Tuning a minibinder against a DUF1223 protein

The surface this binder covers is built mostly from loops, flanked by helical segments and a bit of strand. It carries several tyrosines and a tryptophan, along with small polar residues and a few charges. It belongs to a DUF1223 domain-containing protein from Puniceibacterium antarcticum, and the sequence used may be just one domain of that protein.

Target sequence: MLFAAPVFAQQSPVVVELYTSQGCSSCPTADALLASLEDRDDVIPLALHVDYWDYIGWADKFAKPAFTARQQGYAVALENRSVYTPQMIVNGKHDVVGNRSKDVAALINAHKGAETFVTLQISRDGGRLSIRANSLREVGPTDIELVRYLPQASVMIERGENAGRTLPYSHIVKSWEVIGQWDGQGSFETSTPISGTDPVVVLVQGANYGPVFAAARLR

Starting binder sequence: QSEVKKAILKFIKRLMKKMNPGDRPIAQKYYKIIKSSDLSDEEYRLLISELMLELYLARKKRKR

The binder has 64 residues and meets the target mainly through its third helix, with some help from the first two. All structures and outcomes here are computed, not measured: each effect comes from comparing how predicted interfaces score. Every mutant is made from, and judged against, the parent sequence, meaning the best design so far. Substitutions always refer to the binder.

The first mutant, L53E, is far inferior to the parent sequence by the score. Binder L53, in the third helix, rests against target Y52 and V83. With glutamate there, the prediction finds no reliable way to place the binder. A likely reason is that a carboxylate is costly to strip of water, and these aromatic and aliphatic neighbors offer no countercharge.

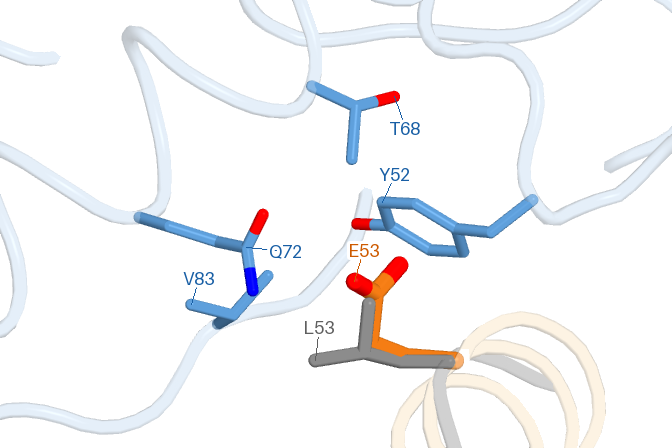
L53E, laid onto the parent's pose, near target Y52, T68, Q72 and V83, with the old side chain in gray, the new one in orange and target residues in blue. Here and below, any dashes link polar atoms that lie close in one sampled model; the text counts only contacts that most of the models share.

E42P scores as inferior. Binder E42, earlier in the same helix, lies against target V97 and forms a salt bridge with target R100. The proline mutant has no dependable docked position. Proline removes the charge and also lacks the backbone NH used in helical hydrogen bonds, so either loss could be responsible.

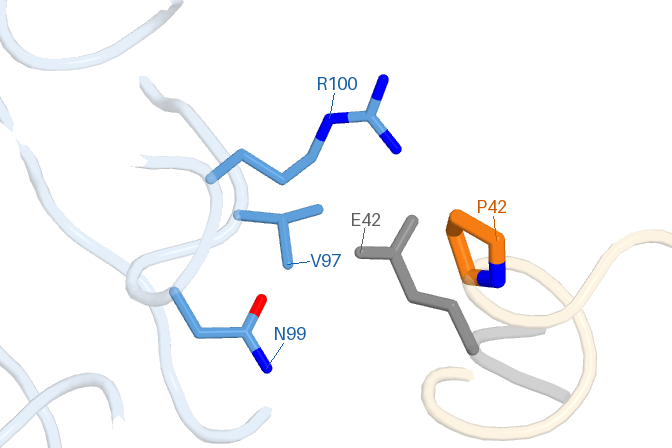
E42P with target V97, N99 and R100.

With L53F, the score is far superior, and this mutant becomes the parent sequence. Phenylalanine keeps leucine's contacts with target Y52 and V83 and also reaches target Q72. Meanwhile, binder L46 takes over from E42 against target V97. The larger ring probably fills the site more completely while keeping it nonpolar.

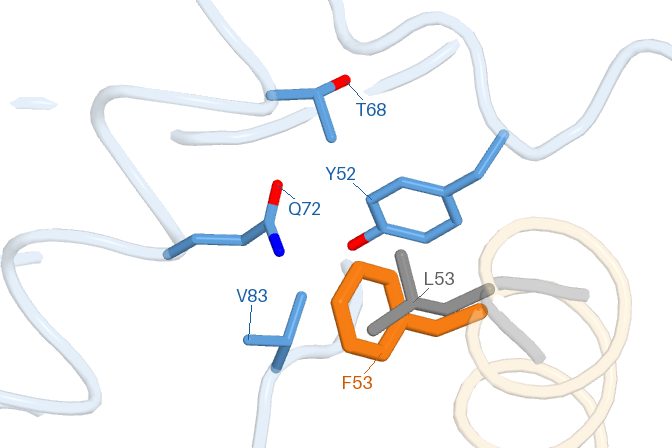
L53F with target Y52, T68, Q72 and V83.

L55Y comes out far inferior by the score. Binder L55, in the third helix, touches target Y55, and the new tyrosine does too. Elsewhere, binder E50 gains a contact with target S82, while binder D23, in the second helix, loses its hydrogen bond to target Y55. The extra bulk may disturb the packing around that target ring in this parent, though the contacts leave the cause uncertain.

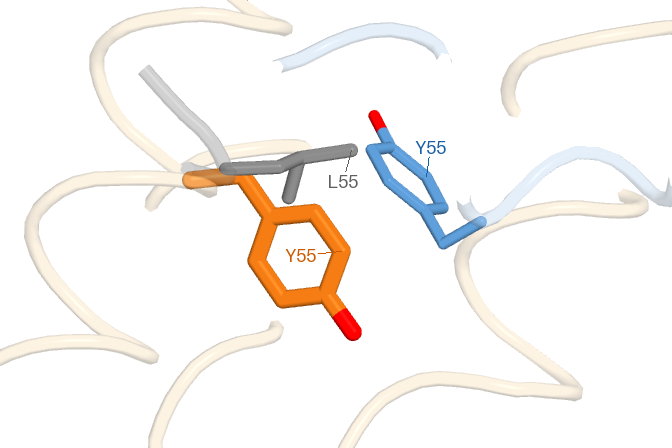
Binder substitution L55Y beside target Y55.

The score also rates L55F far inferior. Where leucine meets target Y55, phenylalanine makes no consistent contact with the target. Since both rings fare poorly in this parent, the tyrosine hydroxyl is unlikely to be the whole problem.

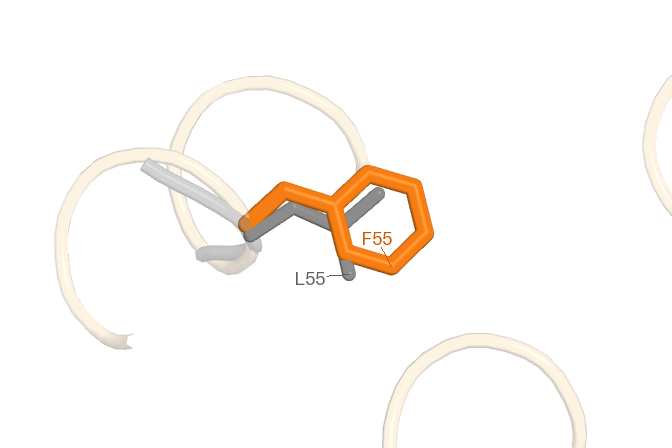
L55F, with the old binder laid onto the new pose and no target residue near enough to draw.

E42Q gives an inferior score. Glutamine still lies against target R100 and makes hydrogen bonds to it and to target N99, but the salt bridge is gone. Because glutamine is nearly the shape of glutamate, the comparison suggests that the negative charge itself matters.

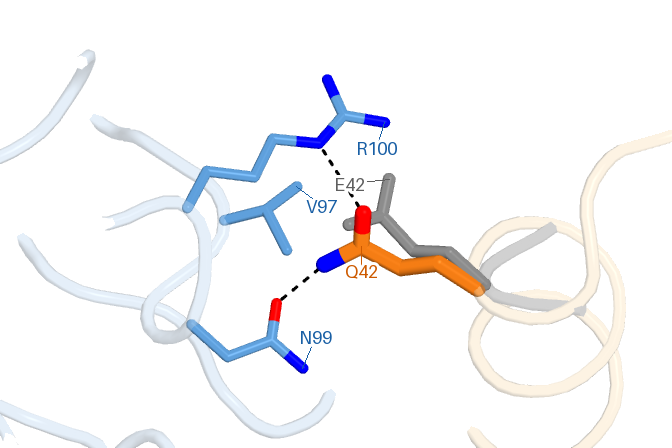
E42Q with target V97, N99 and R100.

The next mutant combines L46Y and Y56L in the third helix and is far inferior by the score. Tyrosine at binder position 46 touches target Y84 and V97, as leucine does. Leucine at binder position 56 still meets target D51 and Y52, but gives up tyrosine's hydrogen bond to D51 and its contact with target T68. Binder F53 now reaches T68, and binder S49 loses one of its hydrogen bonds to target T85. Losing the hydroxyl at 56 is a plausible cause, but neither substitution is tested alone.

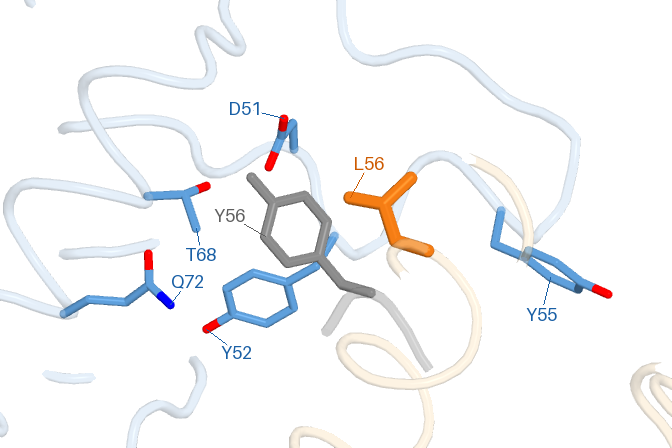
Y56L with target D51, Y52, Y55, T68 and Q72.

S49N together with R59E leaves the score essentially unchanged, so the parent sequence stays. At binder position 49, asparagine reproduces serine's packing against target Y84 and its hydrogen bonds to target T85, including the one to the backbone. At position 59, farther along the third helix, glutamate touches target Y55 as arginine does. Binder D23 gains packing against that ring, while binder R45 and L46 lose contact with target S26 and V97, respectively. Both positions seem tolerant, although opposing effects could be cancelling.

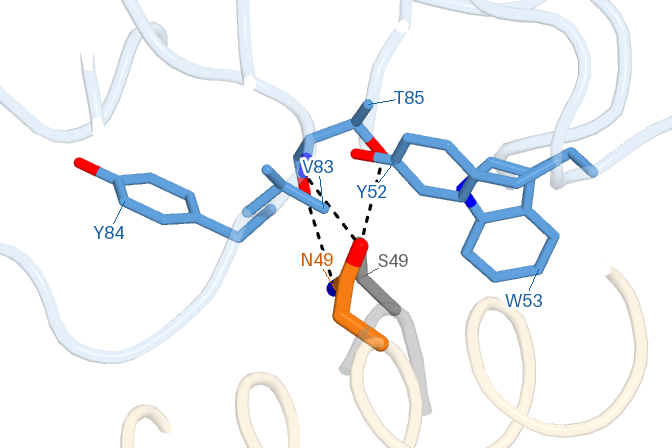
S49N with target Y52, W53, V83, Y84 and T85.

Pairing I48E with R62H yields a far superior score, and both substitutions are carried forward. Binder I48, in the third helix, only grazes target W53, whereas glutamate settles against it. Binder R62, in the loop at the chain's end, makes marginal contact with target Y55, and histidine has no lasting contact. Binder E42 regains target V97, and binder M52 picks up target Y55. Closer packing may help, but E48 also sits near the like charge of target E161. The contacts do not fully explain so large a gain, and neither substitution can be credited alone.

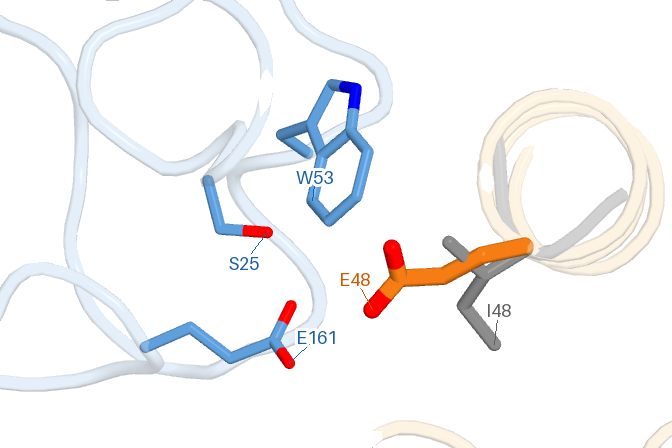
I48E with target S25, W53 and E161.

A mutant carrying L15Y and F53N is far inferior by the score. Binder L15, in the first helix, leans on target Y55, a contact that tyrosine fails to hold. Asparagine at binder position 53 still touches target Y52 and V83, and trades packing against target Q72 for a hydrogen bond. Binder S49 gains packing with target W53 and T85 but loses a hydrogen bond to the latter. Binder F11 parts from target E161, and binder M19 from target Y55. Shrinking the nonpolar surface at 53 may well hurt, but the disruption around the first helix could matter as much.

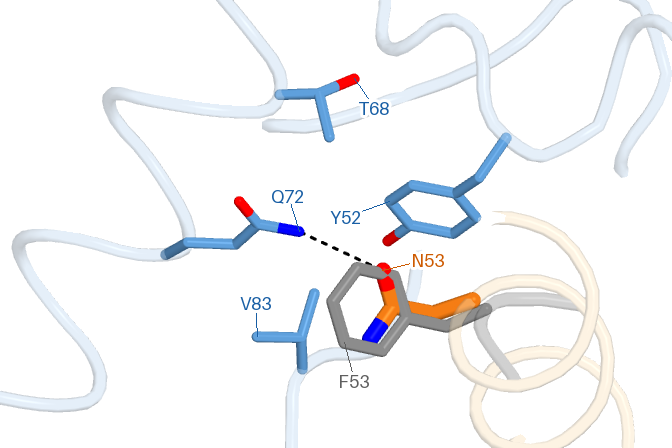
F53N with target Y52, T68, Q72 and V83.

For E42R, the score is far inferior. Arginine touches target V97 and R100, but puts a positive charge next to R100 in place of the salt bridge. Binder R14 gains a salt bridge with target E161, and binder S49 drops a hydrogen bond to target T85. The series at position 42 fits a simple inference: removing the negative charge is costly, and reversing it is costlier.

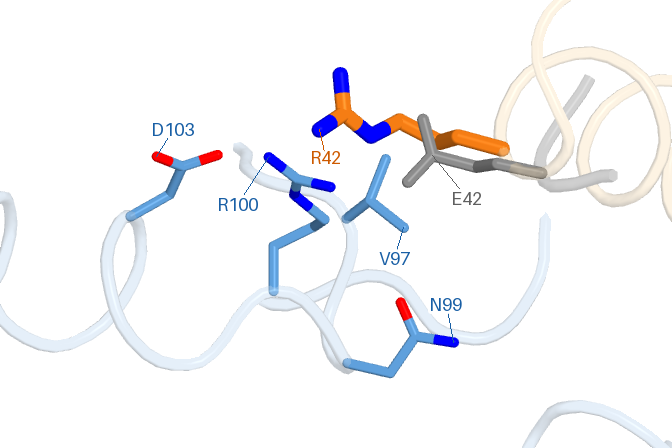
E42R with target V97, N99, R100 and D103.

E50Y is superior by the score and joins the parent sequence. Binder E50, in the third helix, merely brushes target S82 and V83, while tyrosine lies against target S82 and Y84. The ring presumably covers more of this loop, turning a marginal position into a useful one.

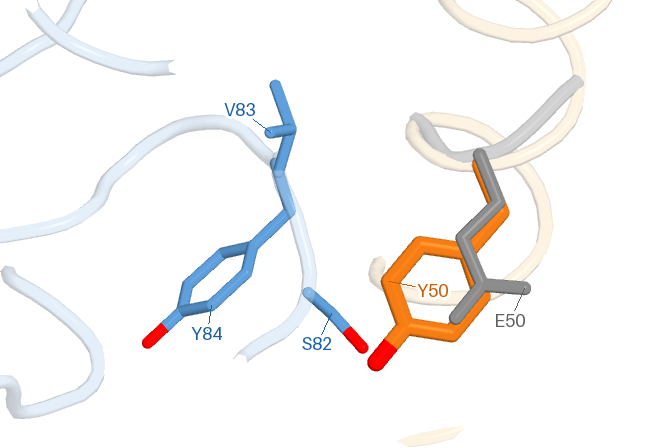
E50Y with target S82, V83 and Y84.

M52F scores about level with the parent sequence and is not kept. Methionine and phenylalanine at this third-helix position both contact target W53, Y55 and I56, and the mutant loses a hydrogen bond from binder S49 to target T85. Either large nonpolar side chain appears to suit the patch.

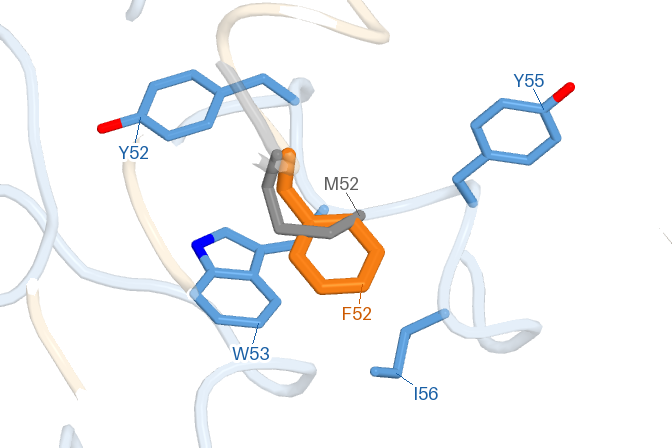
Binder substitution M52F with target Y52, W53, Y55 and I56.

L55Y, now made in the current parent sequence, is neither clearly superior nor inferior by the score, and is left out. Unlike leucine, the tyrosine has no stable target contact. Binder L15, M19 and D23 all lose their contacts with target Y55, while binder R14 forms a salt bridge with target E161. The contacts do not explain why this substitution costs so much earlier and so little here. The D23 hydrogen bond disappears both times, so its loss alone cannot account for the earlier drop. An effect seen in one parent need not transfer to another.

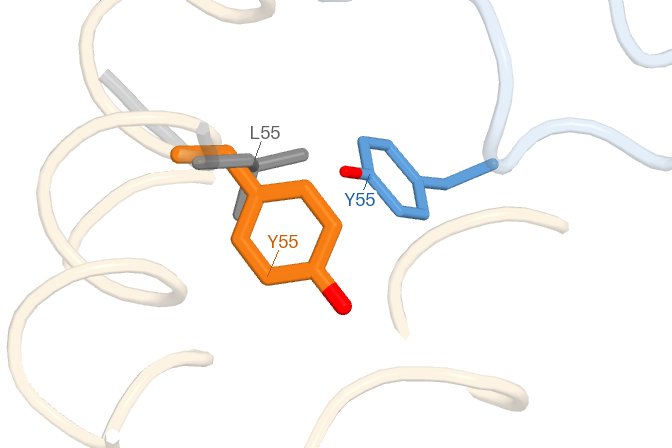
L55Y in the later parent, beside target Y55.

F53Y makes no appreciable difference to the score, and phenylalanine stays. Tyrosine keeps the packing against target Y52, Q72 and V83 and adds a hydrogen bond to Q72, while binder S49 loses one to target T85. The ring seems to be what counts, with the hydroxyl bringing no net gain.

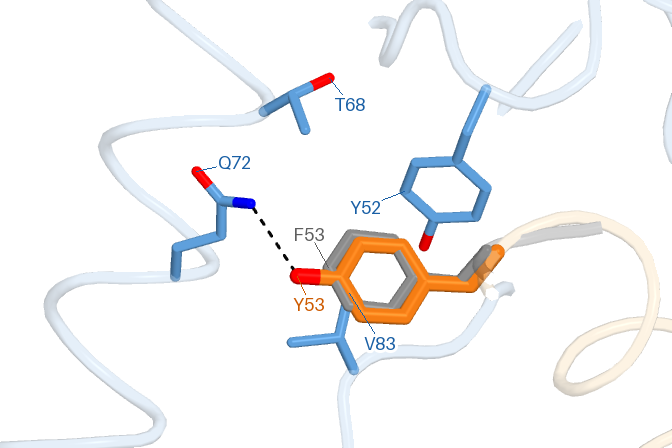
F53Y with target Y52, T68, Q72 and V83.

The best design overall carries I48E, E50Y, L53F and R62H. It is far superior to the start by the score and its interface is predicted with confidence, though whether it really binds is unknown.

Final binder sequence: QSEVKKAILKFIKRLMKKMNPGDRPIAQKYYKIIKSSDLSDEEYRLLESYLMFELYLARKKHKR

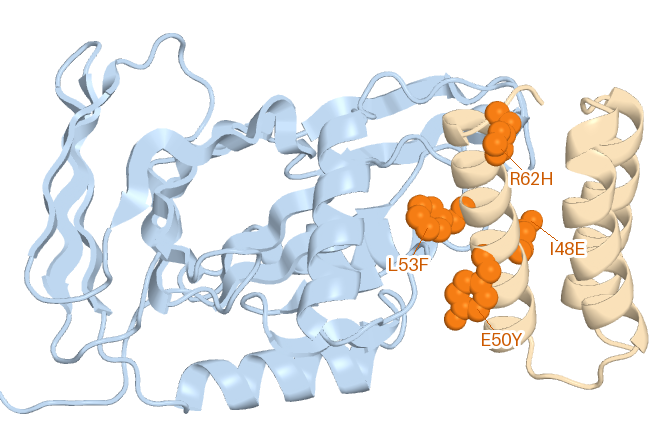
The final complex, with the target in pale blue, the binder in pale orange and side chains that differ from the start as orange spheres.

For this target, the predictions favor an aromatic ring at binder position 53, against target Y52, Q72 and V83, and a glutamate at 42 to pair with target R100. They favor tyrosine at 50, over target S82 and Y84, and accept methionine or phenylalanine at 52, against target W53, Y55 and I56. Evidence from paired substitutions is weaker, but supports E48 with H62 and keeping binder L15, L46 and Y56, the last hydrogen-bonded to target D51. Serine or asparagine at 49 can supply the hydrogen bonds to target T85.

The predictions argue against glutamate and probably asparagine at binder position 53, and against proline, glutamine and especially arginine at 42. Leucine is the safer choice at 55, beside target Y55, where an aromatic replacement is at best neutral and at worst very costly.